How does a small binder hold a surface that is greasy in one place and acidic in the next? Oily patches reward side chains that shed water, while carboxylates ask for positive charge or a hydrogen bond. Here the two kinds of surface lie side by side, so each binder residue has to suit its own few neighbours.

The target is AadR, a transcriptional activatory protein from Leuconostoc; the chain shown may be only one of its domains.

Target sequence: MRKLTHPNHNCISETVLFSQLPQDELNMISKQINYIEYAPGETIFDVEDDSDRLLLVHQGKLKISQTSSNGKEQTLYFLNEGDIDGEESLIIGSRHAVTCVAVIKSRICEIRRGDFLTLTKRQPTIGLSLAISIAEKMQKLQTQQANLLTGSVEDRLLKFLKDTAEETDSLSFELPMSKKELAAYLGTIPATLSRNFTKLEEKRIISNSSKGKIVLNITKIDNP

The binder is a nanobody, numbered sequentially along the chain shown.

Starting nanobody: DVQLVESGGGSVQAGGSLRLSCAASGKISSLSMVGWFRQAPGKEREGVAAGLVRYGANYYADSVKGRFTVSLDNAENTVYLQMNSLKPEDTALYYCAAADEFSNLPFRVSSWDYWGQGTQVTVSS

On the target, Val16, Leu56 and Ile132 supply much of the grease, and Glu14, Glu81 and Glu136 supply the acid. The nanobody meets them with its second and third CDR loops. Nothing here has been tested at the bench: the structures are computed, and so is every effect on binding. Each mutant is built from the reference, the best design so far, and replaces it only if it is predicted to do better.

## Arginine 54 and tyrosine 55

I wonder if you could help me understand the effect of arginine 54 to alanine, together with tyrosine 55 to phenylalanine, on how well the binder recognises the target. Both residues sit in CDR2. Arg54 forms a salt bridge with the target's Glu136, while Tyr55 rests against Ile132 and Glu136 and hydrogen-bonds to that same glutamate.

Predicted recognition suffers, and badly, so the reference stays. The model finds no placement it trusts, which leaves no new contacts to read. A likely reason is that both mutations remove polar groups that answer Glu136, though the pair cannot say which loss matters more.

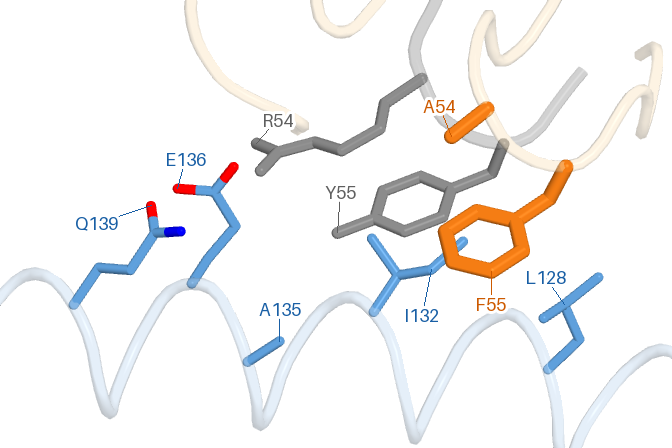
Arginine 54 to alanine and tyrosine 55 to phenylalanine, near the target's Leu128, Ile132, Ala135, Glu136 and Gln139, with old side chains gray, new ones orange and target residues blue. In every panel, a dashed line is a polar contact in that particular model; the text counts only contacts that most of the models share.

## Proline 106

Had the designers chosen proline 106 to isoleucine, would the binder have held onto the target more firmly? This CDR3 proline lies against the target's Val16.

Yes, more firmly, by prediction, and the mutant becomes the reference. Ile106 keeps the contact with Val16 and adds a backbone-to-backbone hydrogen bond with Glu14. Nearby, Phe107 gains a similar bond to Glu14, Tyr59 one to Ser129, and Lys65 one to the backbone of Leu21; Leu105 gives up its contact with Glu14. Perhaps isoleucine helps because its backbone can hydrogen-bond in ways that proline's ring prevents.

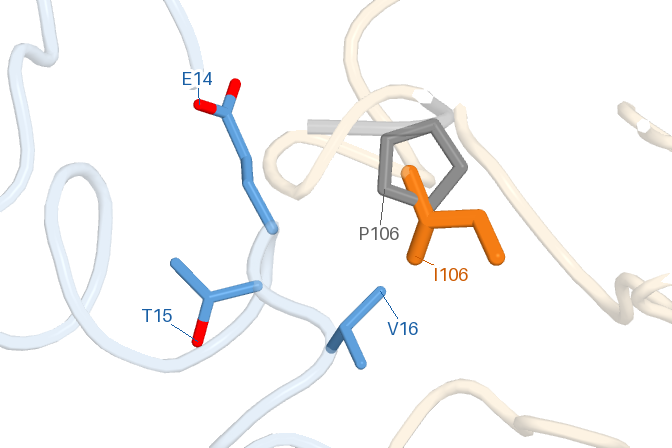
Proline 106 to isoleucine, near the target's Glu14, Thr15 and Val16.

## Leucine 52 and arginine 108

Is the double mutation of leucine 52 to valine and arginine 108 to glutamate likely to be harmful to binding? Leu52, in CDR2, touches the target's Ile132. Arg108, in CDR3, bridges to Glu14 and Glu81, and it both hydrogen-bonds to and lies against His58.

Yes, likely very harmful, and the reference stands. Again no trustworthy placement emerges. The probable culprit is charge: glutamate 108 would bring a negative group to two target glutamates. What the valine contributes remains unknown.

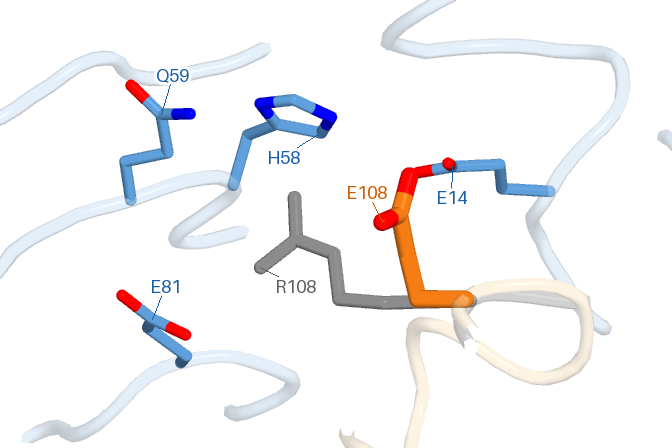
Arginine 108 to glutamate, laid onto the earlier design's pose, near the target's Glu14, His58, Gln59 and Glu81.

## Tyrosine 55 and phenylalanine 107

Does changing tyrosine 55 to glutamate and phenylalanine 107 to isoleucine strengthen or weaken the complex with the target? Tyr55 still touches Ile132 and Glu136 and hydrogen-bonds to the latter. Phe107, in CDR3, lies against Glu14 and shares a backbone hydrogen bond with it.

It weakens the complex greatly, the model predicts, so the reference is kept. Glu55 still reaches Ile132 and Glu136, but now sets like charge beside like, which probably repels. Ile107 touches Ser13 and Glu14 without the backbone bond. Tyr59 also loses Ser129, and Lys65 trades its bonds to the backbones of Ser19 and Leu21 for one to Gln20.

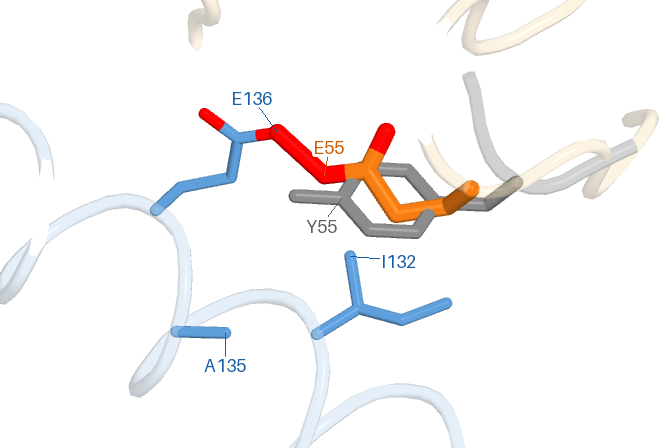
Tyrosine 55 to glutamate, near the target's Ile132, Ala135 and Glu136.

## Leucine 105 and phenylalanine 107

Is the variant with leucine 105 to asparagine and phenylalanine 107 to tyrosine worse at binding than the reference? Leu105, in CDR3, nestles against the target's Leu56, His58, Glu81 and Gly82; Phe107 has its contacts with Glu14.

Yes, far worse by prediction, and it is set aside. No dependable pose is available. Asparagine is polar where leucine meets a greasy Leu56, a plausible reason, but the tyrosine came along too and cannot be cleared.

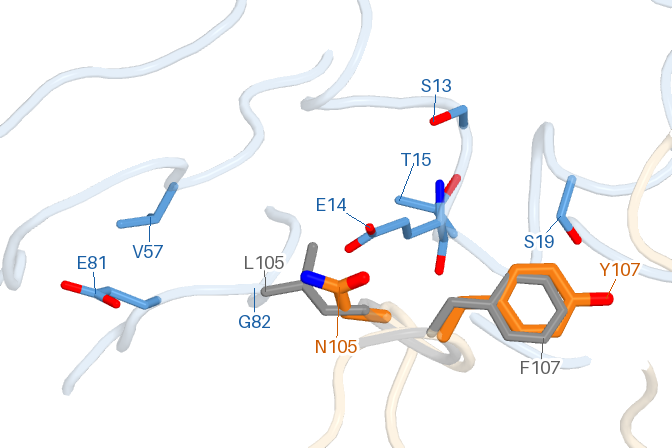
Leucine 105 to asparagine and phenylalanine 107 to tyrosine, near the target's Ser13, Glu14, Thr15, Ser19, Val57, Glu81 and Gly82.

## Leucine 52 and tyrosine 55

I wonder if you could help me understand the effect of leucine 52 to alanine and tyrosine 55 to threonine on how well the binder recognises the target. Leu52 touches Ile132; Tyr55 touches Ile132 and Glu136 and hydrogen-bonds to the glutamate.

Predicted recognition suffers plainly, and the reference remains. Ala52 only grazes Glu136, and Thr55 keeps Ile132 but loses Glu136. Arg54 drops its salt bridge and leans on Gln139 instead, Tyr59 loses Ser129, and Lys65 loses its contact with Gln20. New touches from Asn104 to Ile84 and from Leu105 to Glu14 seem not to compensate. Two smaller side chains probably cover less of the helix.

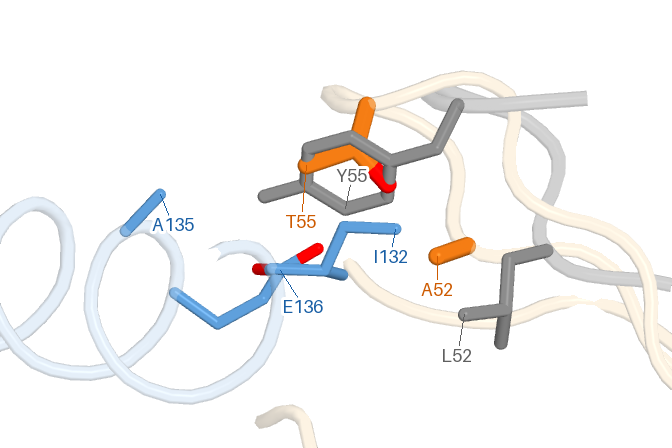
Leucine 52 to alanine and tyrosine 55 to threonine, near the target's Ile132, Ala135 and Glu136.

## Phenylalanine 107

Had the designers chosen phenylalanine 107 to leucine, and nothing else, would the binder have held onto the target more firmly? The phenylalanine touches Glu14 and shares a backbone hydrogen bond with it.

No, about as firmly as before, on the model's estimate, so the reference does not change. Leu107 keeps the backbone bond and loses the side-chain contact. Perhaps the backbone matters more here than the ring.

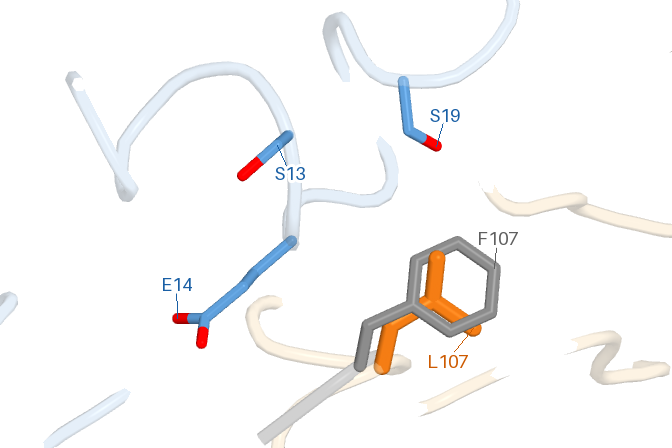
Phenylalanine 107 to leucine, near the target's Ser13, Glu14 and Ser19.

## Arginine 54 and serine 103

Is changing arginine 54 to threonine and serine 103 to isoleucine likely to be harmful to binding? Arg54 bridges to Glu136 and hydrogen-bonds to Gln139. Ser103, in CDR3, has only light contact with the target's Val16 and Gly82.

Yes, likely very harmful; the reference holds. The model offers no reliable pose. Threonine carries no charge to pair with Glu136, which may explain part of the loss, but the isoleucine's share is unresolved.

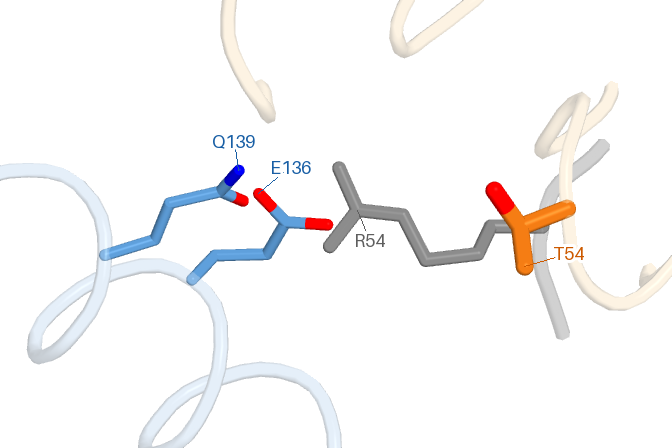
Arginine 54 to threonine, near the target's Glu136 and Gln139.

## Tyrosine 59

Does tyrosine 59 to lysine strengthen or weaken the complex with the target? This CDR2 tyrosine lies against the target's Val16 and Gln20 and hydrogen-bonds to Ser129.

It weakens it greatly, according to the prediction, and the reference survives. Lys59 keeps Gln20 and the bond to Ser129 but loses Val16. Since this mutation stands alone, the loss belongs to it. Lysine's charge probably suits greasy Val16 less well than an aromatic ring does.

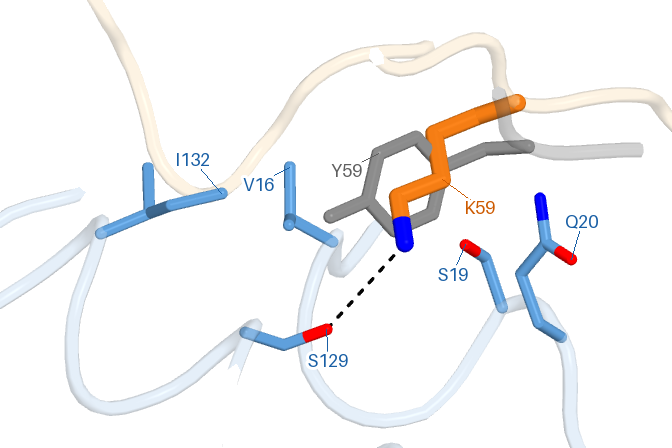
Tyrosine 59 to lysine, near the target's Val16, Ser19, Gln20, Ser129 and Ile132.

## Serine 103 and asparagine 104

Is the variant with serine 103 to alanine and asparagine 104 to arginine worse at binding than the reference? Ser103 makes light contact with Val16 and Gly82. Asn104 is busier: it shares a backbone bond with Val16, hydrogen-bonds to Ser133 and to the backbone of Gly82, and touches Leu56 and Gly82.

Yes, far worse in the model's view, and the reference is retained. No pose can be trusted. Arginine is much larger than asparagine and charged, so it may not fit those close contacts.

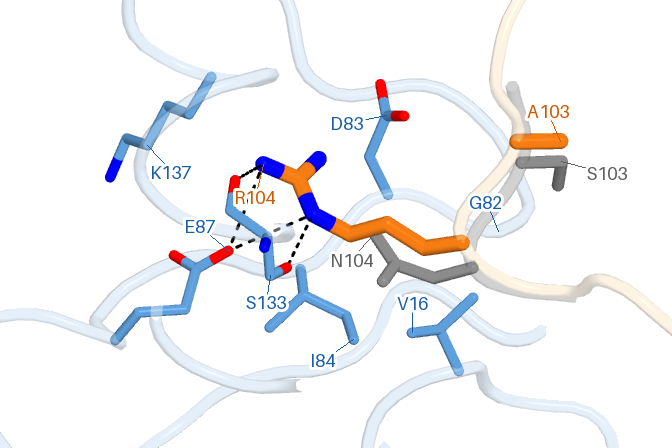
Serine 103 to alanine and asparagine 104 to arginine, near the target's Val16, Gly82, Asp83, Ile84, Glu87, Ser133 and Lys137.

## Tyrosine 55 and phenylalanine 102

I wonder if you could help me understand the effect of tyrosine 55 to histidine and phenylalanine 102 to proline on how well the binder recognises the target. Tyr55 serves Ile132 and Glu136 as before. Phe102, in CDR3, spreads over Val16, Ile132, Ser133 and Glu136.

Recognition is predicted to suffer severely, and the reference stays put. There is no credible pose to inspect. Proline lacks the broad aromatic face that covers Val16 and Ile132, a likely but unisolated cause.

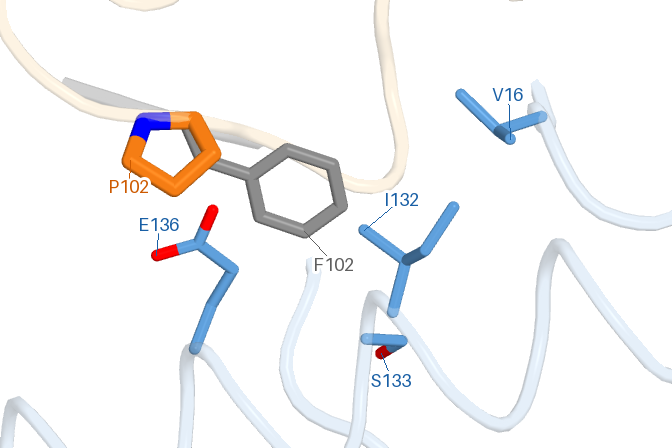
Phenylalanine 102 to proline, near the target's Val16, Ile132, Ser133 and Glu136.

## Tyrosine 55 and leucine 105

Had the designers chosen tyrosine 55 to aspartate with leucine 105 to valine, would the binder have held onto the target more firmly? Tyr55 hydrogen-bonds to Glu136, and Leu105 fills its place among Leu56, His58, Glu81 and Gly82.

No, far less firmly, the model expects, so the reference is unchanged. The pose is too uncertain to read. Aspartate would probably be repelled by Glu136; whether the smaller valine also hurts cannot be separated out.

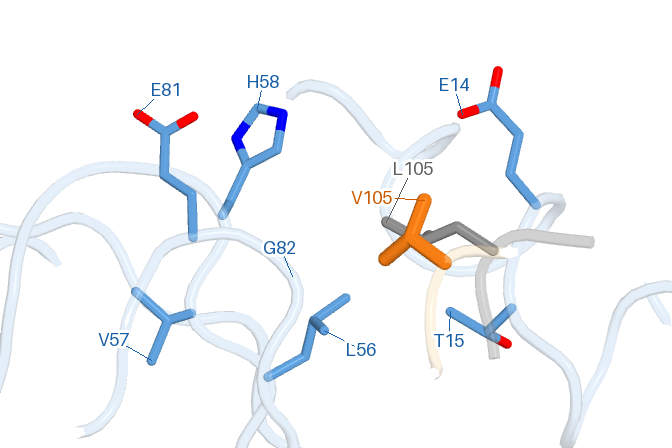
Leucine 105 to valine, near the target's Glu14, Thr15, Leu56, Val57, His58, Glu81 and Gly82.

## Serine 103 and leucine 105

Is changing serine 103 to isoleucine and leucine 105 to methionine likely to be harmful to binding? Ser103 lightly meets Val16 and Gly82; Leu105 touches Leu56, His58, Glu81 and Gly82.

Yes, likely very harmful, and the reference is kept. Ile103 still only skims Val16, and Met105 keeps Leu56 and Gly82 but loses His58 and Glu81. Tyr55 and Tyr59 lose their hydrogen bonds to Glu136 and Ser129, and Lys65 leaves Gln20. Asn104 gains Ile84, Ile106 gains Thr15, and Arg108 gains a bond to the backbone of Glu81. These mixed changes do not fully explain so large a drop.

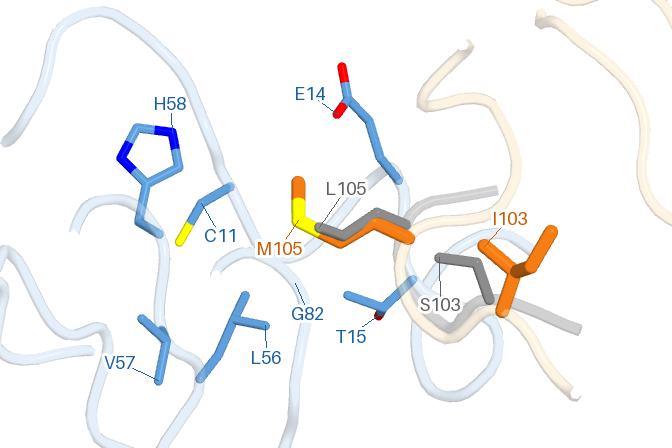
Serine 103 to isoleucine and leucine 105 to methionine, near the target's Cys11, Glu14, Thr15, Leu56, Val57, His58 and Gly82.

## Leucine 105 and phenylalanine 107, again

Does pairing leucine 105 to phenylalanine with phenylalanine 107 to leucine strengthen or weaken the complex with the target? Leu105 touches Leu56, His58, Glu81 and Gly82, and Phe107 has its contact and backbone bond with Glu14.

It strengthens it, the model predicts, and this mutant becomes the reference. Phe105 now reaches Cys11, Thr15, Leu56, Val57, His58 and Gly82; Leu107 keeps both links to Glu14. Asn104 gains Leu17, while Tyr59 loses Ser129 and Lys65 loses the backbone of Leu21. Because leucine 107 alone changed little, the larger aromatic side chain at 105 is the likelier source of the gain, though it is never tried alone.

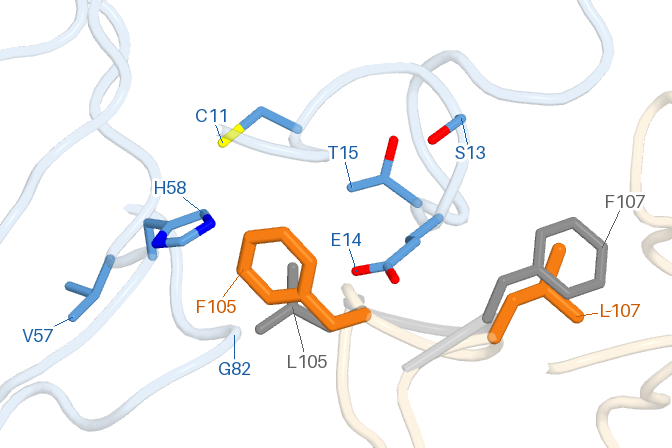
Leucine 105 to phenylalanine and phenylalanine 107 to leucine, near the target's Cys11, Ser13, Glu14, Thr15, Val57, His58 and Gly82.

## Phenylalanine 102 and serine 103

Is the variant with phenylalanine 102 to leucine and serine 103 to asparagine worse at binding than the reference? Phe102 covers Val16, Ile132, Ser133 and Glu136; Ser103 lightly meets Val16, Glu81 and Gly82.

Yes, much worse by prediction, and it goes no further. Leu102 keeps only Glu136. Asn103 does gain a bond to the backbone of Glu81 and a contact with Gly82, and Glu101 gains a salt bridge with Lys140. Asn104 swaps Leu17 for Thr15, the backbone bond to Gln20 passes from Tyr60 to Asn58, and Lys65 loses the backbone of Ser19. The lost cover over Val16 and Ile132 probably outweighs the gains.

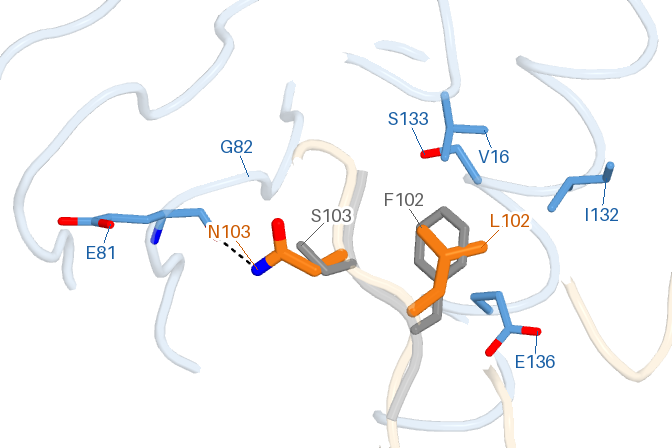
Phenylalanine 102 to leucine and serine 103 to asparagine, near the target's Val16, Glu81, Gly82, Ile132, Ser133 and Glu136.

## Aspartate 100 and tryptophan 112

I wonder if you could help me understand the effect of aspartate 100 to arginine and tryptophan 112 to tyrosine on how well the binder recognises the target. Both lie in CDR3, and neither has a steady contact with the target.

Predicted recognition improves, and the reference passes to this mutant. The new residues do not touch the target steadily either. Elsewhere, Leu52 gains Val16, and Asn104 gains a bond to that residue's backbone. The contacts do not show how the mutations bring this about, or which one matters.

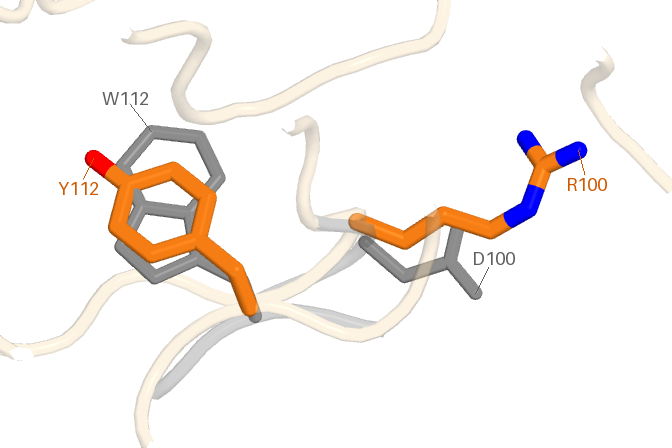
Aspartate 100 to arginine and tryptophan 112 to tyrosine, with no target residue close enough to be drawn.

## Phenylalanine 105 and arginine 108

Had the designers chosen phenylalanine 105 to glutamine and arginine 108 to lysine, would the binder have held onto the target more firmly? Phe105 touches Cys11, Thr15, Leu56, Val57, His58, Glu81 and Gly82. Arg108 bridges to Glu14 and Glu81 and holds His58.

No, far less firmly, by the model's reckoning, and the reference stays. Gln105 keeps Leu56, His58 and Gly82 and bonds to the backbone of His58, but loses the rest. Lys108 keeps His58 but neither salt bridge, and Asn104 loses its bond to the backbone of Val16. The fall probably reflects lost greasy contact and lost charge pairing together, in unknown shares.

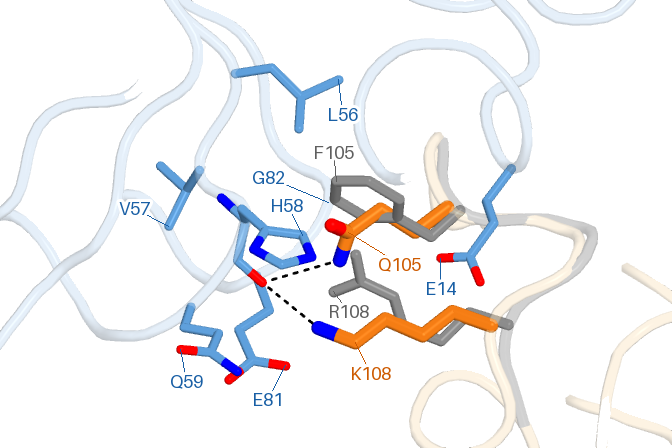
Phenylalanine 105 to glutamine and arginine 108 to lysine, near the target's Glu14, Leu56, Val57, His58, Gln59, Glu81 and Gly82.

## What this target wants from a binder

The best design is therefore the reference left standing, with arginine 100, phenylalanine 105, isoleucine 106, leucine 107 and tyrosine 112. It is predicted to bind far better than the starting nanobody.

Final nanobody: DVQLVESGGGSVQAGGSLRLSCAASGKISSLSMVGWFRQAPGKEREGVAAGLVRYGANYYADSVKGRFTVSLDNAENTVYLQMNSLKPEDTALYYCAAAREFSNFILRVSSYDYWGQGTQVTVSS

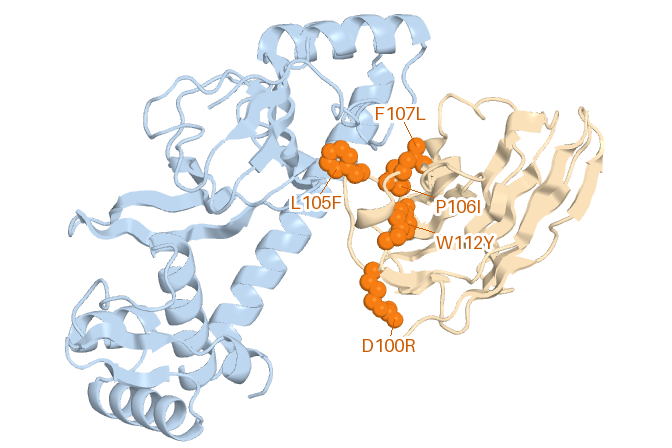
The whole final complex, with the target pale blue, the binder pale orange and the side chains that differ from the start shown as orange spheres.

What do the predictions favor? At 105, a large aromatic side chain for the pocket around Leu56, His58 and Gly82; asparagine, valine, methionine and glutamine all appear in losing pairs. At 106, isoleucine over proline, the clearest single gain. At 59, tyrosine against Val16, since lysine alone is costly. At 102, phenylalanine across Val16 and Ile132, and at 52, leucine, though their replacements were tested only in pairs.

Facing the acids, they favor arginine at 108 for Glu14 and Glu81, and tyrosine at 55 for Ile132 and Glu136. Negative charge at either place looks especially unwise. Arginine 54 also seems worth keeping, but in the final model it bonds to Gln139 rather than bridging to Glu136, so its role is less certain. Asparagine at 104 and serine at 103 are best left alone, with the same caution about paired tests. Position 107 accepts leucine as readily as phenylalanine, and the benefit from 100 and 112 is a reminder that contacts alone do not explain everything.